The target is a TOBE domain-containing protein from Dermacoccus.

Target sequence: MAGHSGFIGSPAMNLFEVPIKDGKVLLGTSSIPMPTSANPKANRVTLGIRPEDLAPADEGLKVDVVMVEELGADAYVYGKTQADGEEYQVMARVDGRRPPKKGDTIFFAPKTDHIHLFDVETGERVND

Starting minibinder sequence: QRPPAERRALAAAFAEIVRGSKSPNEGLDAFFDYLERHGLSPAEAREFWNVMNEILREKRRRRR

Computed backbone of the complex, before any changes:
Amino acid sequence: MAGHSGFIGSPAMNLFEVPIKDGKVLLGTSSIPMPTSANPKANRVTLGIRPEDLAPADEGLKVDVVMVEELGADAYVYGKTQADGEEYQVMARVDGRRPPKKGDTIFFAPKTDHIHLFDVETGERVND
Amino acid sequence: QRPPAERRALAAAFAEIVRGSKSPNEGLDAFFDYLERHGLSPAEAREFWNVMNEILREKRRRRR
């Protein structure tokens, strides 16, 4: 899959199969504008977001935190979320100064210029 | 640090449990069980989390 290595030990990417509506990719309660380079063939897409490209926010993707791994300057947040009626497990890398805690419910906003879009059927990348 | 062959065997056993799970929460329970029982390092935990998610993604796709 373009933009994501299949090798063991490579950085993970969060992958969601989600609808497209009115030029936006719908991820849970958030709407992500389609990059102008995107050319999807259908009204659904596989949306990829790297852990470091999910930022804590006041709204967006609602995540129930199940574990936090503190690594010093960074922390990995592991959580559960809902998208298009399906449950997903998600990982985000955040600033380690004031990380969330197990049991928290927090929101993440994707960095909209760092999203990855793939064709649901073929897995081919559909954005630059 | 565990030997790579042992890590691969643990990952394979974990993957089979997740494949047999009846819900994403059962997969998540297996993840925490392995984390605790086998003392997964941070790198191993990230690897197993990714293995779990790939399997759960495949299971969602097969239901369609």
């Amino acid at each position: 899959m373009a933009g994501h290595s299949g090798f063991i030990g490579s950085p993970a990417m969060n992958l969601f199969e989600v609808p497209i509506k009115d030029g936006k990719v719908l991820l849970g309660t958030s709407s992500i504008p389609m990059p102008t380079s995107a050319n999807p063939k259908a009204n659904r897409v596989t949306l990829g977001i790297r852990p470091e490209d999910l930022a804590p926010a006041d709204e967006g993707l609602k995540v129930d935190v199940v574990m936090v791994e503190e690594l010093g300057a960074d922390a990995y947040v592991y959580g559960k979320t809902q998208a298009d009626g399906e449950e997903y497990q998600v990982m985000a890398r955040v600033d380690g100064r004031r990380p969330p805690k197990k049991g928290d419910t927090i929101f993440f906003a994707p960095k909209t210029d760092h999203i990855h879009l793939f064709d649901v059927e073929t897995g081919e990348r559909v954005n630059d | 640090q565990r030997p790579p062959a042992e890590r691969r065997a643990l990952a394979a056993a974990f993957a089979e449990i997740v494949r047999g799970s009846k819900s994403p929460n059962e997969g998540l329970d297996a993840f925490f069980d392995y984390l605790e029982r086998h003392g997964l390092s941070p790198a191993e935990a990230r690897e197993f989390w990714n293995v779990m998610n790939e399997i759960l993604r495949e299971k969602r796709r097969r239901r369609r």

All structures and binding outcomes here are computed predictions, not measurements.

## Mutant 1: position 46

The binder is changed by p.Arg46Glu, in helix 3, where the arginine forms a salt bridge with target Glu69 and lies against target Tyr76 and Met91. Predicted binding is enhanced, and this mutant becomes the current lead.

Glu46 hydrogen-bonds to target Tyr76 and the backbone of target Ala12, while binder Phe31 and Phe32 gain contact with target Tyr78. These gains seem to outweigh the lost salt bridge.

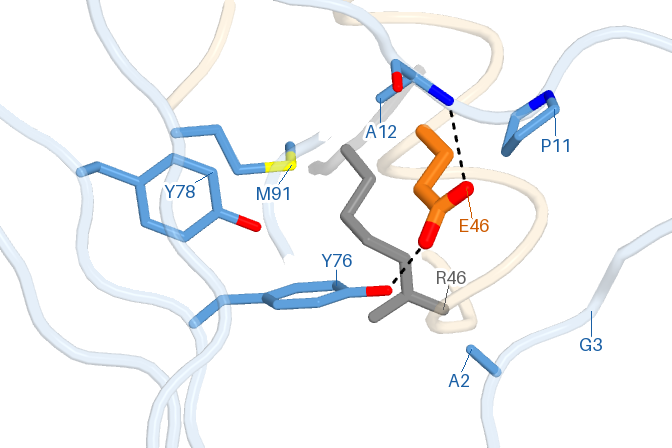
The p.Arg46Glu swap, with the old side chain gray, the new one orange and target residues, including Ala12 and Tyr76, blue. Here and below, any dashes link polar atoms that lie close in one sampled model; the description keeps to bonds found in a majority of the models.

## Mutant 2: positions 25, 42, 45 and 47

This mutant combines p.Asn25Ser, p.Pro42Glu, p.Ala45Arg and p.Glu47Asn. Asn25 hydrogen-bonds to target Lys80, Pro42 touches target Leu71, Ala45 grazes target Tyr78 and Met91, and Glu47 has no regular partner. With these swaps, the binder is predicted to rank above the current lead, and all are carried forward.

Arg45 reaches target Glu69, Tyr76 and Met91, recovering the salt bridge and packing once supplied by binder Arg46. Glu42 hydrogen-bonds to target Tyr76, Asn47 meets target Gly6 and Ile8, and Ser25 keeps the bond to target Lys80. The arginine is a plausible contributor, but its effect is not isolated.

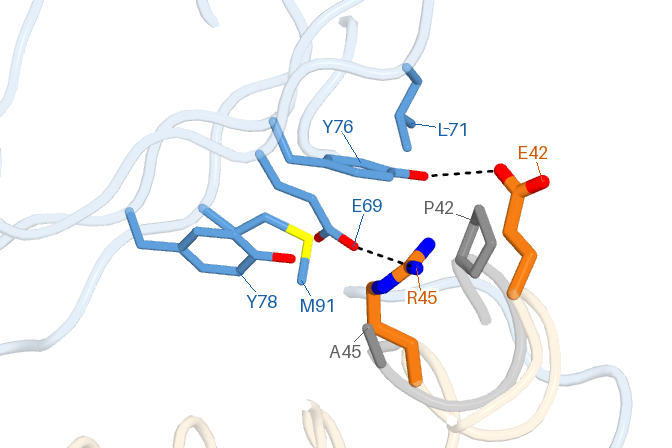
The p.Ala45Arg and p.Pro42Glu swaps beside target Glu69, Leu71, Tyr76 and Met91.

## Mutant 3: positions 45, 50, 56 and 61

Helix 3 receives p.Arg45Lys, p.Asn50Phe, p.Leu56Pro and p.Arg61Leu. Arg45 pairs with target Glu69, Asn50 hydrogen-bonds to the target backbone at Pro11 and Met13, Leu56 brushes target Gln89, and Arg61 engages target Val120 and Glu121. In summary, the prediction is a large setback, and the current lead stays.

The mutant cannot be placed reliably on the target. Proline may break the helix, and a phenylalanine side chain cannot make asparagine's hydrogen bonds, but any of the swaps could contribute.

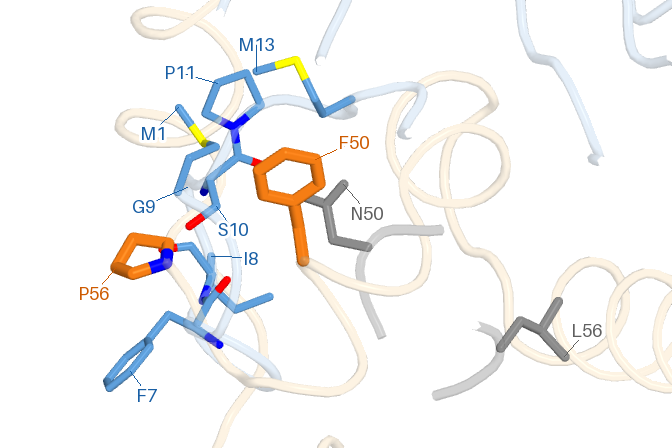
The p.Asn50Phe and p.Leu56Pro swaps, overlaid on the earlier design's pose, near target Ser10, Pro11 and Met13.

## Mutant 4: position 46

The swap p.Glu46Lys reverses the charge of a residue resting against target Pro11 and Ala12. It is predicted to destabilize the complex and is dropped.

Lys46 keeps only target Ala12, while binder Arg45 loses target Met91 and binder Trp49 loses target Ala12. Since arginine also trails glutamate here, a long, positive side chain probably fits poorly beside this target loop.

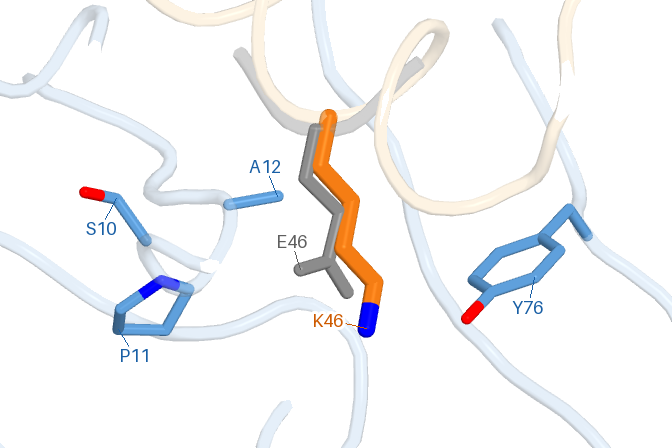
The p.Glu46Lys swap near target Ser10, Pro11, Ala12 and Tyr76.

## Mutant 5: position 32

In helix 2, p.Phe32Leu replaces a ring that covers target Val66, Met67 and Tyr78. For predicted binding, the swap is beneficial, and it joins the current lead.

Leu32 retains target Met67 and Tyr78. Binder Leu28 now reaches target Val66, and target Tyr78 gains packing from binder Leu35 and a hydrogen bond from binder Arg45. A smaller hydrophobic residue may let its neighbors settle onto the target's strands.

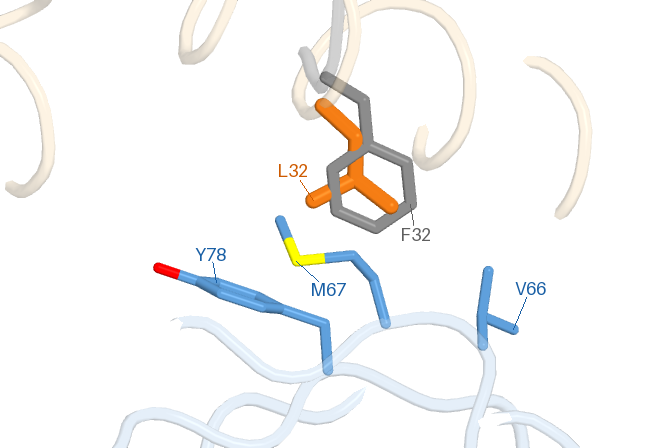
The p.Phe32Leu swap against target Val66, Met67 and Tyr78.

## Mutant 6: positions 28, 32, 46 and 64

The swaps are p.Leu28Met, p.Leu32Phe, p.Glu46Leu and p.Arg64Gln. Leu28 touches target Val66, Gly79 and Gln89, Leu32 touches target Met67 and Tyr78, Glu46 meets target Pro11 and Ala12, and Arg64 pairs with target Glu17. Taken as a whole, this mutant is expected to bind far less tightly than the current lead and is set aside.

Met28, Phe32 and Leu46 all contact the target, but Gln64 does not. The contacts that binder Leu35 and Arg45 gained with target Tyr78 disappear, consistent with undoing the previous swap, although the other changes may add to the loss.

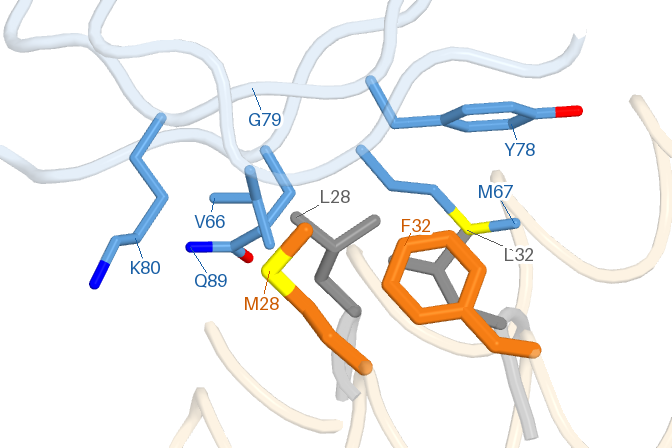
The p.Leu28Met and p.Leu32Phe swaps among target Val66, Met67, Tyr78, Lys80 and Gln89.

## Mutant 7: position 42

The binder is changed by p.Glu42Met, at a residue that leans on target Tyr76 and hydrogen-bonds to it. No net effect on binding is predicted, so Glu42 stays.

Met42 still touches that tyrosine without the bond, and binder Arg45 loses contacts with target Tyr76, Tyr78 and Met91. The contacts do not explain why these losses cost so little.

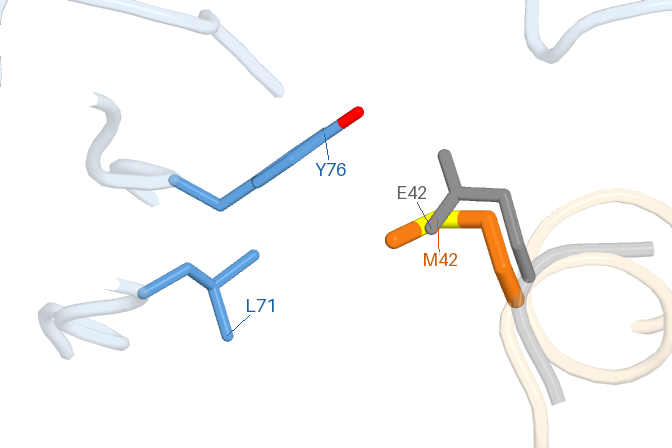
The p.Glu42Met swap beside target Leu71 and Tyr76.

## Mutant 8: position 57

The swap p.Arg57Tyr replaces a helix 3 residue with no lasting hold on the target. With it, the binder is predicted to rank alongside the current lead, which is retained.

Tyr57 touches and hydrogen-bonds to target Thr46. An exposed hydrogen bond may add little because it merely replaces bonds to water.

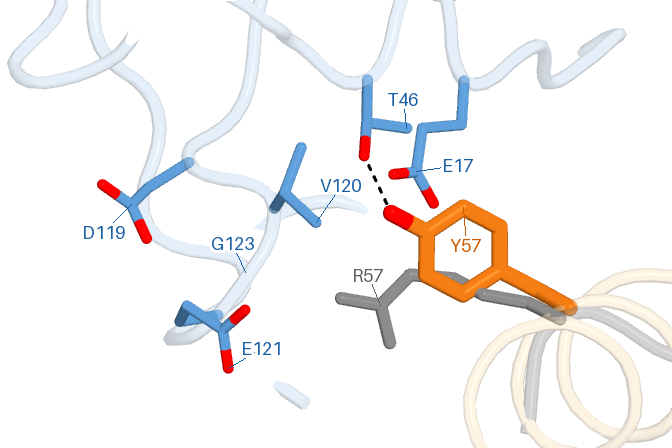
The p.Arg57Tyr swap near target Glu17, Thr46 and Val120.

## Mutant 9: positions 23, 25, 31 and 52

This mutant carries p.Ser23Thr, p.Ser25Ala, p.Phe31Glu and p.Met52Leu. Ser23 sits in a binder loop without a consistent partner, Ser25 skims target Lys80 and Glu87, Phe31 rests on target Tyr78, and Met52 on target Gln89. The computed result amounts to a major setback, and nothing is kept.

No dependable bound arrangement emerges. Putting a charge into the hydrophobic packing at binder position 31 is a reasonable suspect, though it is not tested alone.

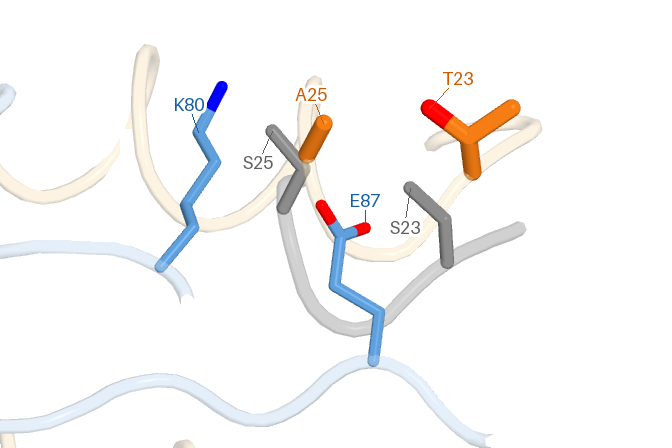
The p.Ser25Ala and p.Ser23Thr swaps near target Lys80 and Glu87.

## Mutant 10: position 49

In helix 3, p.Trp49Met replaces a residue that contacts target Ala12, Tyr78, Gln89, Val90 and Met91 and hydrogen-bonds to the backbone of target Met13. The swap greatly destabilizes the modelled complex, so Trp49 stays.

Met49 keeps only target Ala12 and Met91. Tryptophan probably acts as an anchor, its broad ring spanning the target's loop and strands while its ring NH can donate a hydrogen bond. Methionine is hydrophobic too, but offers neither that breadth nor a donor.

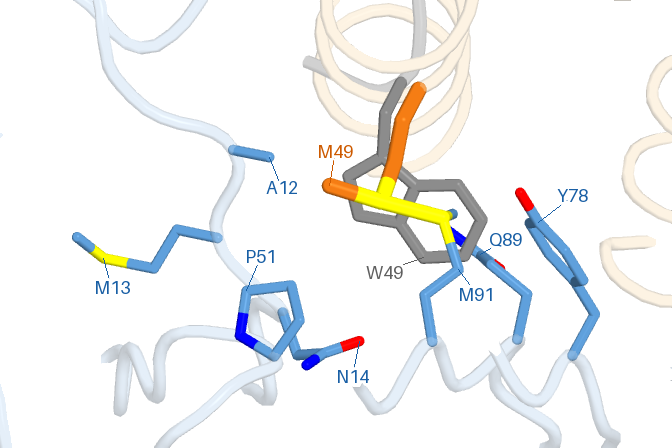
The p.Trp49Met swap among target Ala12, Met13, Tyr78, Gln89 and Met91.

## Mutant 11: position 63

At the end of helix 3, p.Arg63Met replaces the salt-bridge partner of target Glu86. For predicted binding, the swap is inconsequential, and it is not adopted.

Met63 makes no persistent target contact. The bridge seems dispensable, perhaps because water screens charges near the binder's terminus.

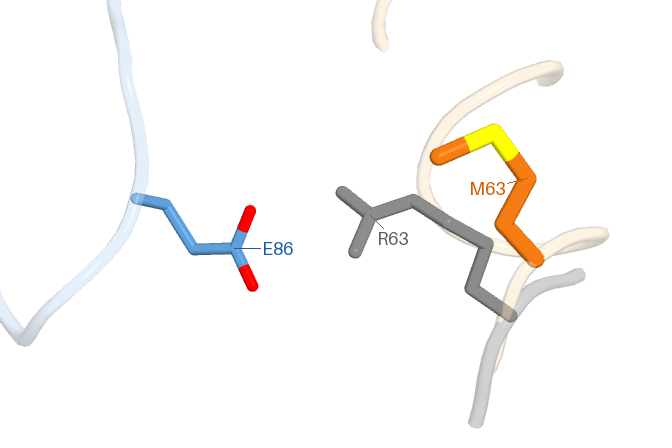
The p.Arg63Met swap beside target Glu86.

## Mutant 12: position 63

The swap p.Arg63Leu alters the same partner of target Glu86. Taken alone, it is expected to give binding about as tight as that of the current lead, which stays.

Leu63 also finds no regular partner. Target Gln89 gains a backbone hydrogen bond with binder Pro24 and loses its bond with binder Asn53. Again, the salt bridge appears to matter little.

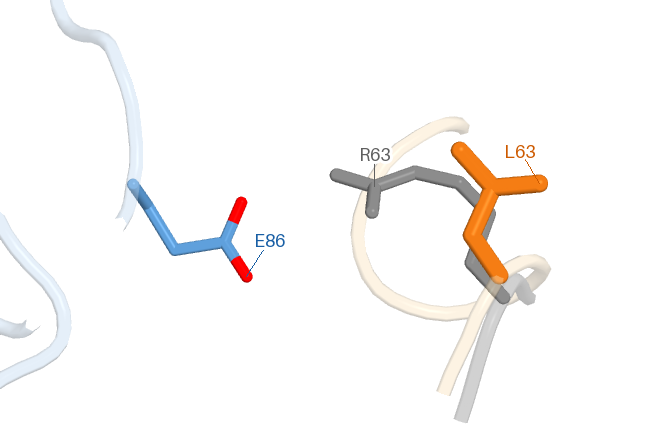
The p.Arg63Leu swap beside target Glu86.

## Mutant 13: positions 24, 42, 50 and 61

The binder is changed by p.Pro24Ala, p.Glu42Gln, p.Asn50Pro and p.Arg61Phe. Pro24 touches target Glu87, Glu42 bonds to target Tyr76, Asn50 bonds to the target backbone at Ser10, Pro11 and Met13, and Arg61 engages target Val120 and Glu121. Severe impairment of binding is predicted, and the mutant is discarded.

Its position on the target is too uncertain to assign contacts. Proline at binder position 50 would remove the bonding amide and could distort the helix next to Trp49, a plausible cause that these combined swaps cannot establish.

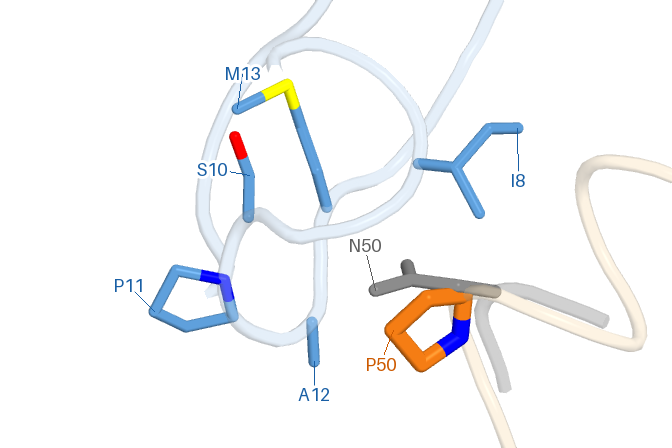
The p.Asn50Pro swap near target Ser10, Pro11, Ala12 and Met13.

## Mutant 14: positions 17, 24, 46 and 57

The swaps are p.Ile17Ala, p.Pro24Ala, p.Glu46Ala and p.Arg57Leu. Ile17, in helix 1, and Arg57 lack stable target contacts, while Pro24 touches target Glu87 and Glu46 touches target Pro11 and Ala12. With these swaps, the binder is predicted to outrank the current lead and takes its place.

Ala24 touches target Glu87 and Tyr88, Leu57 meets target Leu15, Ala46 preserves the loop contacts, and Ala17 remains off the interface. New hydrogen bonds link binder Ser25 to target Glu87 and binder Arg60 to target Gln89. Added nonpolar packing may help, though no single swap can be credited. Binder position 46 apparently does not need a negative charge.

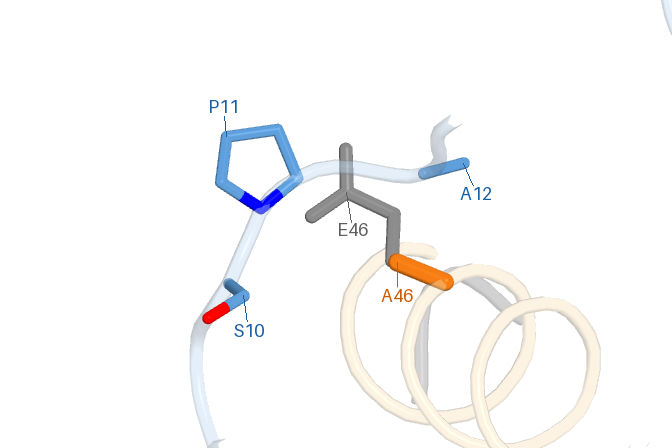
The p.Glu46Ala swap against target Ser10, Pro11 and Ala12.

## Mutant 15: position 63

The swap p.Arg63Trp puts a large aromatic residue where arginine pairs with target Glu86. In summary, the predicted change is neutral, and Arg63 remains.

Trp63 does not settle on the target. As with methionine and leucine, there seems to be no hydrophobic surface here for it to use.

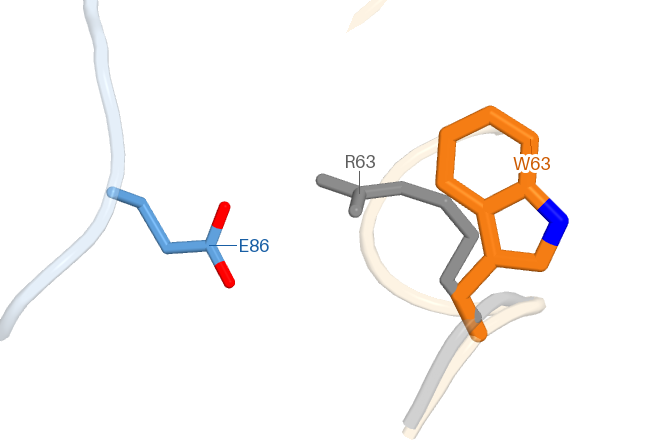
The p.Arg63Trp swap beside target Glu86.

## Mutant 16: position 61

In helix 3, p.Arg61Gln replaces a residue that hydrogen-bonds to the backbone of target Val120. The swap leaves the predicted stability of the complex about the same and is not carried forward.

Gln61 makes the same bond, suggesting that a neutral donor serves as well as a charged one.

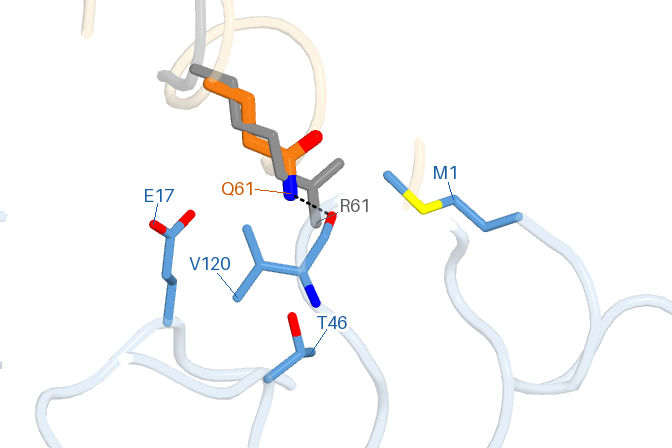
The p.Arg61Gln swap near target Glu17, Thr46 and Val120.

## Mutant 17: positions 31, 32, 45 and 49

This mutant combines p.Phe31Ser, p.Leu32Met, p.Arg45Trp and p.Trp49Tyr. All the old residues contact target Tyr78; Arg45 also pairs with target Glu69, and Trp49 bonds to the backbone of target Met13. For predicted binding, the combination is very harmful, and the current lead stands.

Met32 and Trp45 still touch target Tyr78, but Ser31 and Tyr49 do not, and the bridge to target Glu69 is gone. Tyr49 bonds instead to target Asn14 and the backbone of target Met91. Thinner packing around target Tyr78 may outweigh the new bonds, though the swaps' effects cannot be separated.

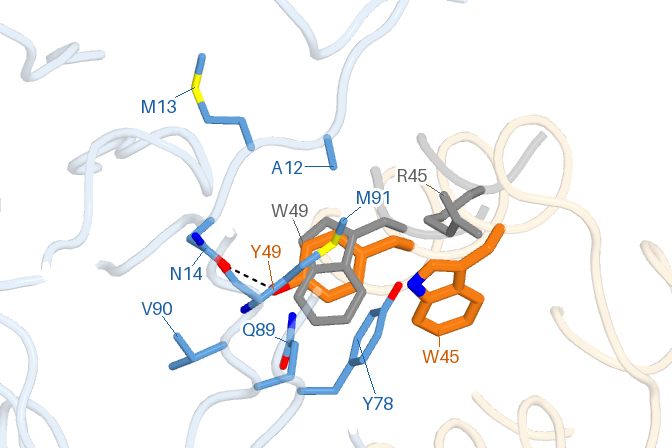
The p.Trp49Tyr and p.Arg45Trp swaps among target Met13, Asn14, Tyr78 and Met91.

## Mutant 18: position 60

The swap p.Arg60Met replaces a residue that lies along target Glu86 and Tyr88 and hydrogen-bonds to target Gln89 and the backbone of target Glu87. Taken alone, it is predicted to give binding about as tight as that of the current lead, so Arg60 stays.

Met60 keeps the packing and adds target Glu17, but the hydrogen bonds vanish, as does the bond from binder Arg61 to target Val120. Packing by a long side chain may be enough here.

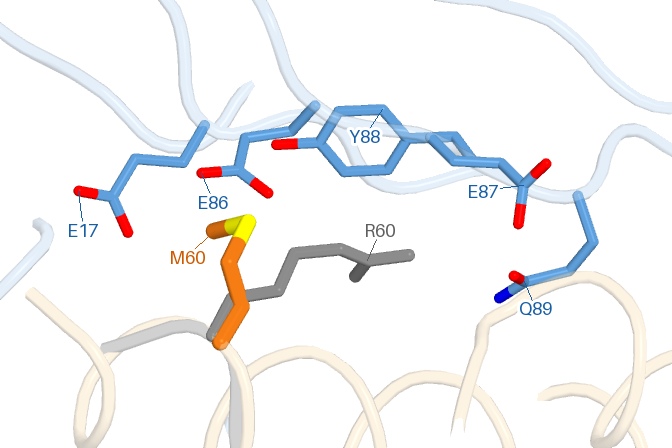
The p.Arg60Met swap near target Glu17, Glu86, Tyr88 and Gln89.

## The best design and what the target favors

Mutant 14 is the best overall and is predicted to bind far better than the starting design, with a confidently modelled interface. Relative to the start, it carries p.Ile17Ala, p.Pro24Ala, p.Asn25Ser, p.Phe32Leu, p.Pro42Glu, p.Ala45Arg, p.Arg46Ala, p.Glu47Asn and p.Arg57Leu.

Final sequence: QRPPAERRALAAAFAEAVRGSKSASEGLDAFLDYLERHGLSEAERANFWNVMNEILLEKRRRRR

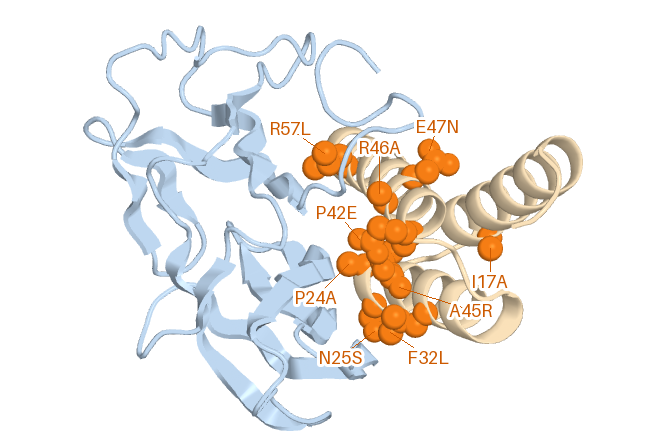
The whole final complex, with the target pale blue, the binder pale orange and side chains that differ from the start as orange spheres.

The predictions favor a binder anchored by Trp49, which spans the target's Ala12 loop and the strands bearing Tyr78 and Met91. Beside it, they favor a hydrophobic helix 2 face of Leu28, Phe31, Leu32 and Leu35 over target Val66, Met67 and Tyr78, with leucine preferred to phenylalanine at 32. Binder position 46 accommodates glutamate or alanine.

Support is less direct, coming from combined swaps, for binder Arg45 opposite target Glu69, Asn50 bonding to the target's loop backbone, Ala24 against target Tyr88 and Leu57 against target Leu15. Binder positions 42, 60, 61 and 63 tolerate the single swaps tried, without predicted gain.

The predictions argue against trading binder Trp49 for a smaller side chain and against lysine or arginine at 46. More tentatively, they disfavor proline within helix 3 and a polar or charged residue in place of binder Phe31.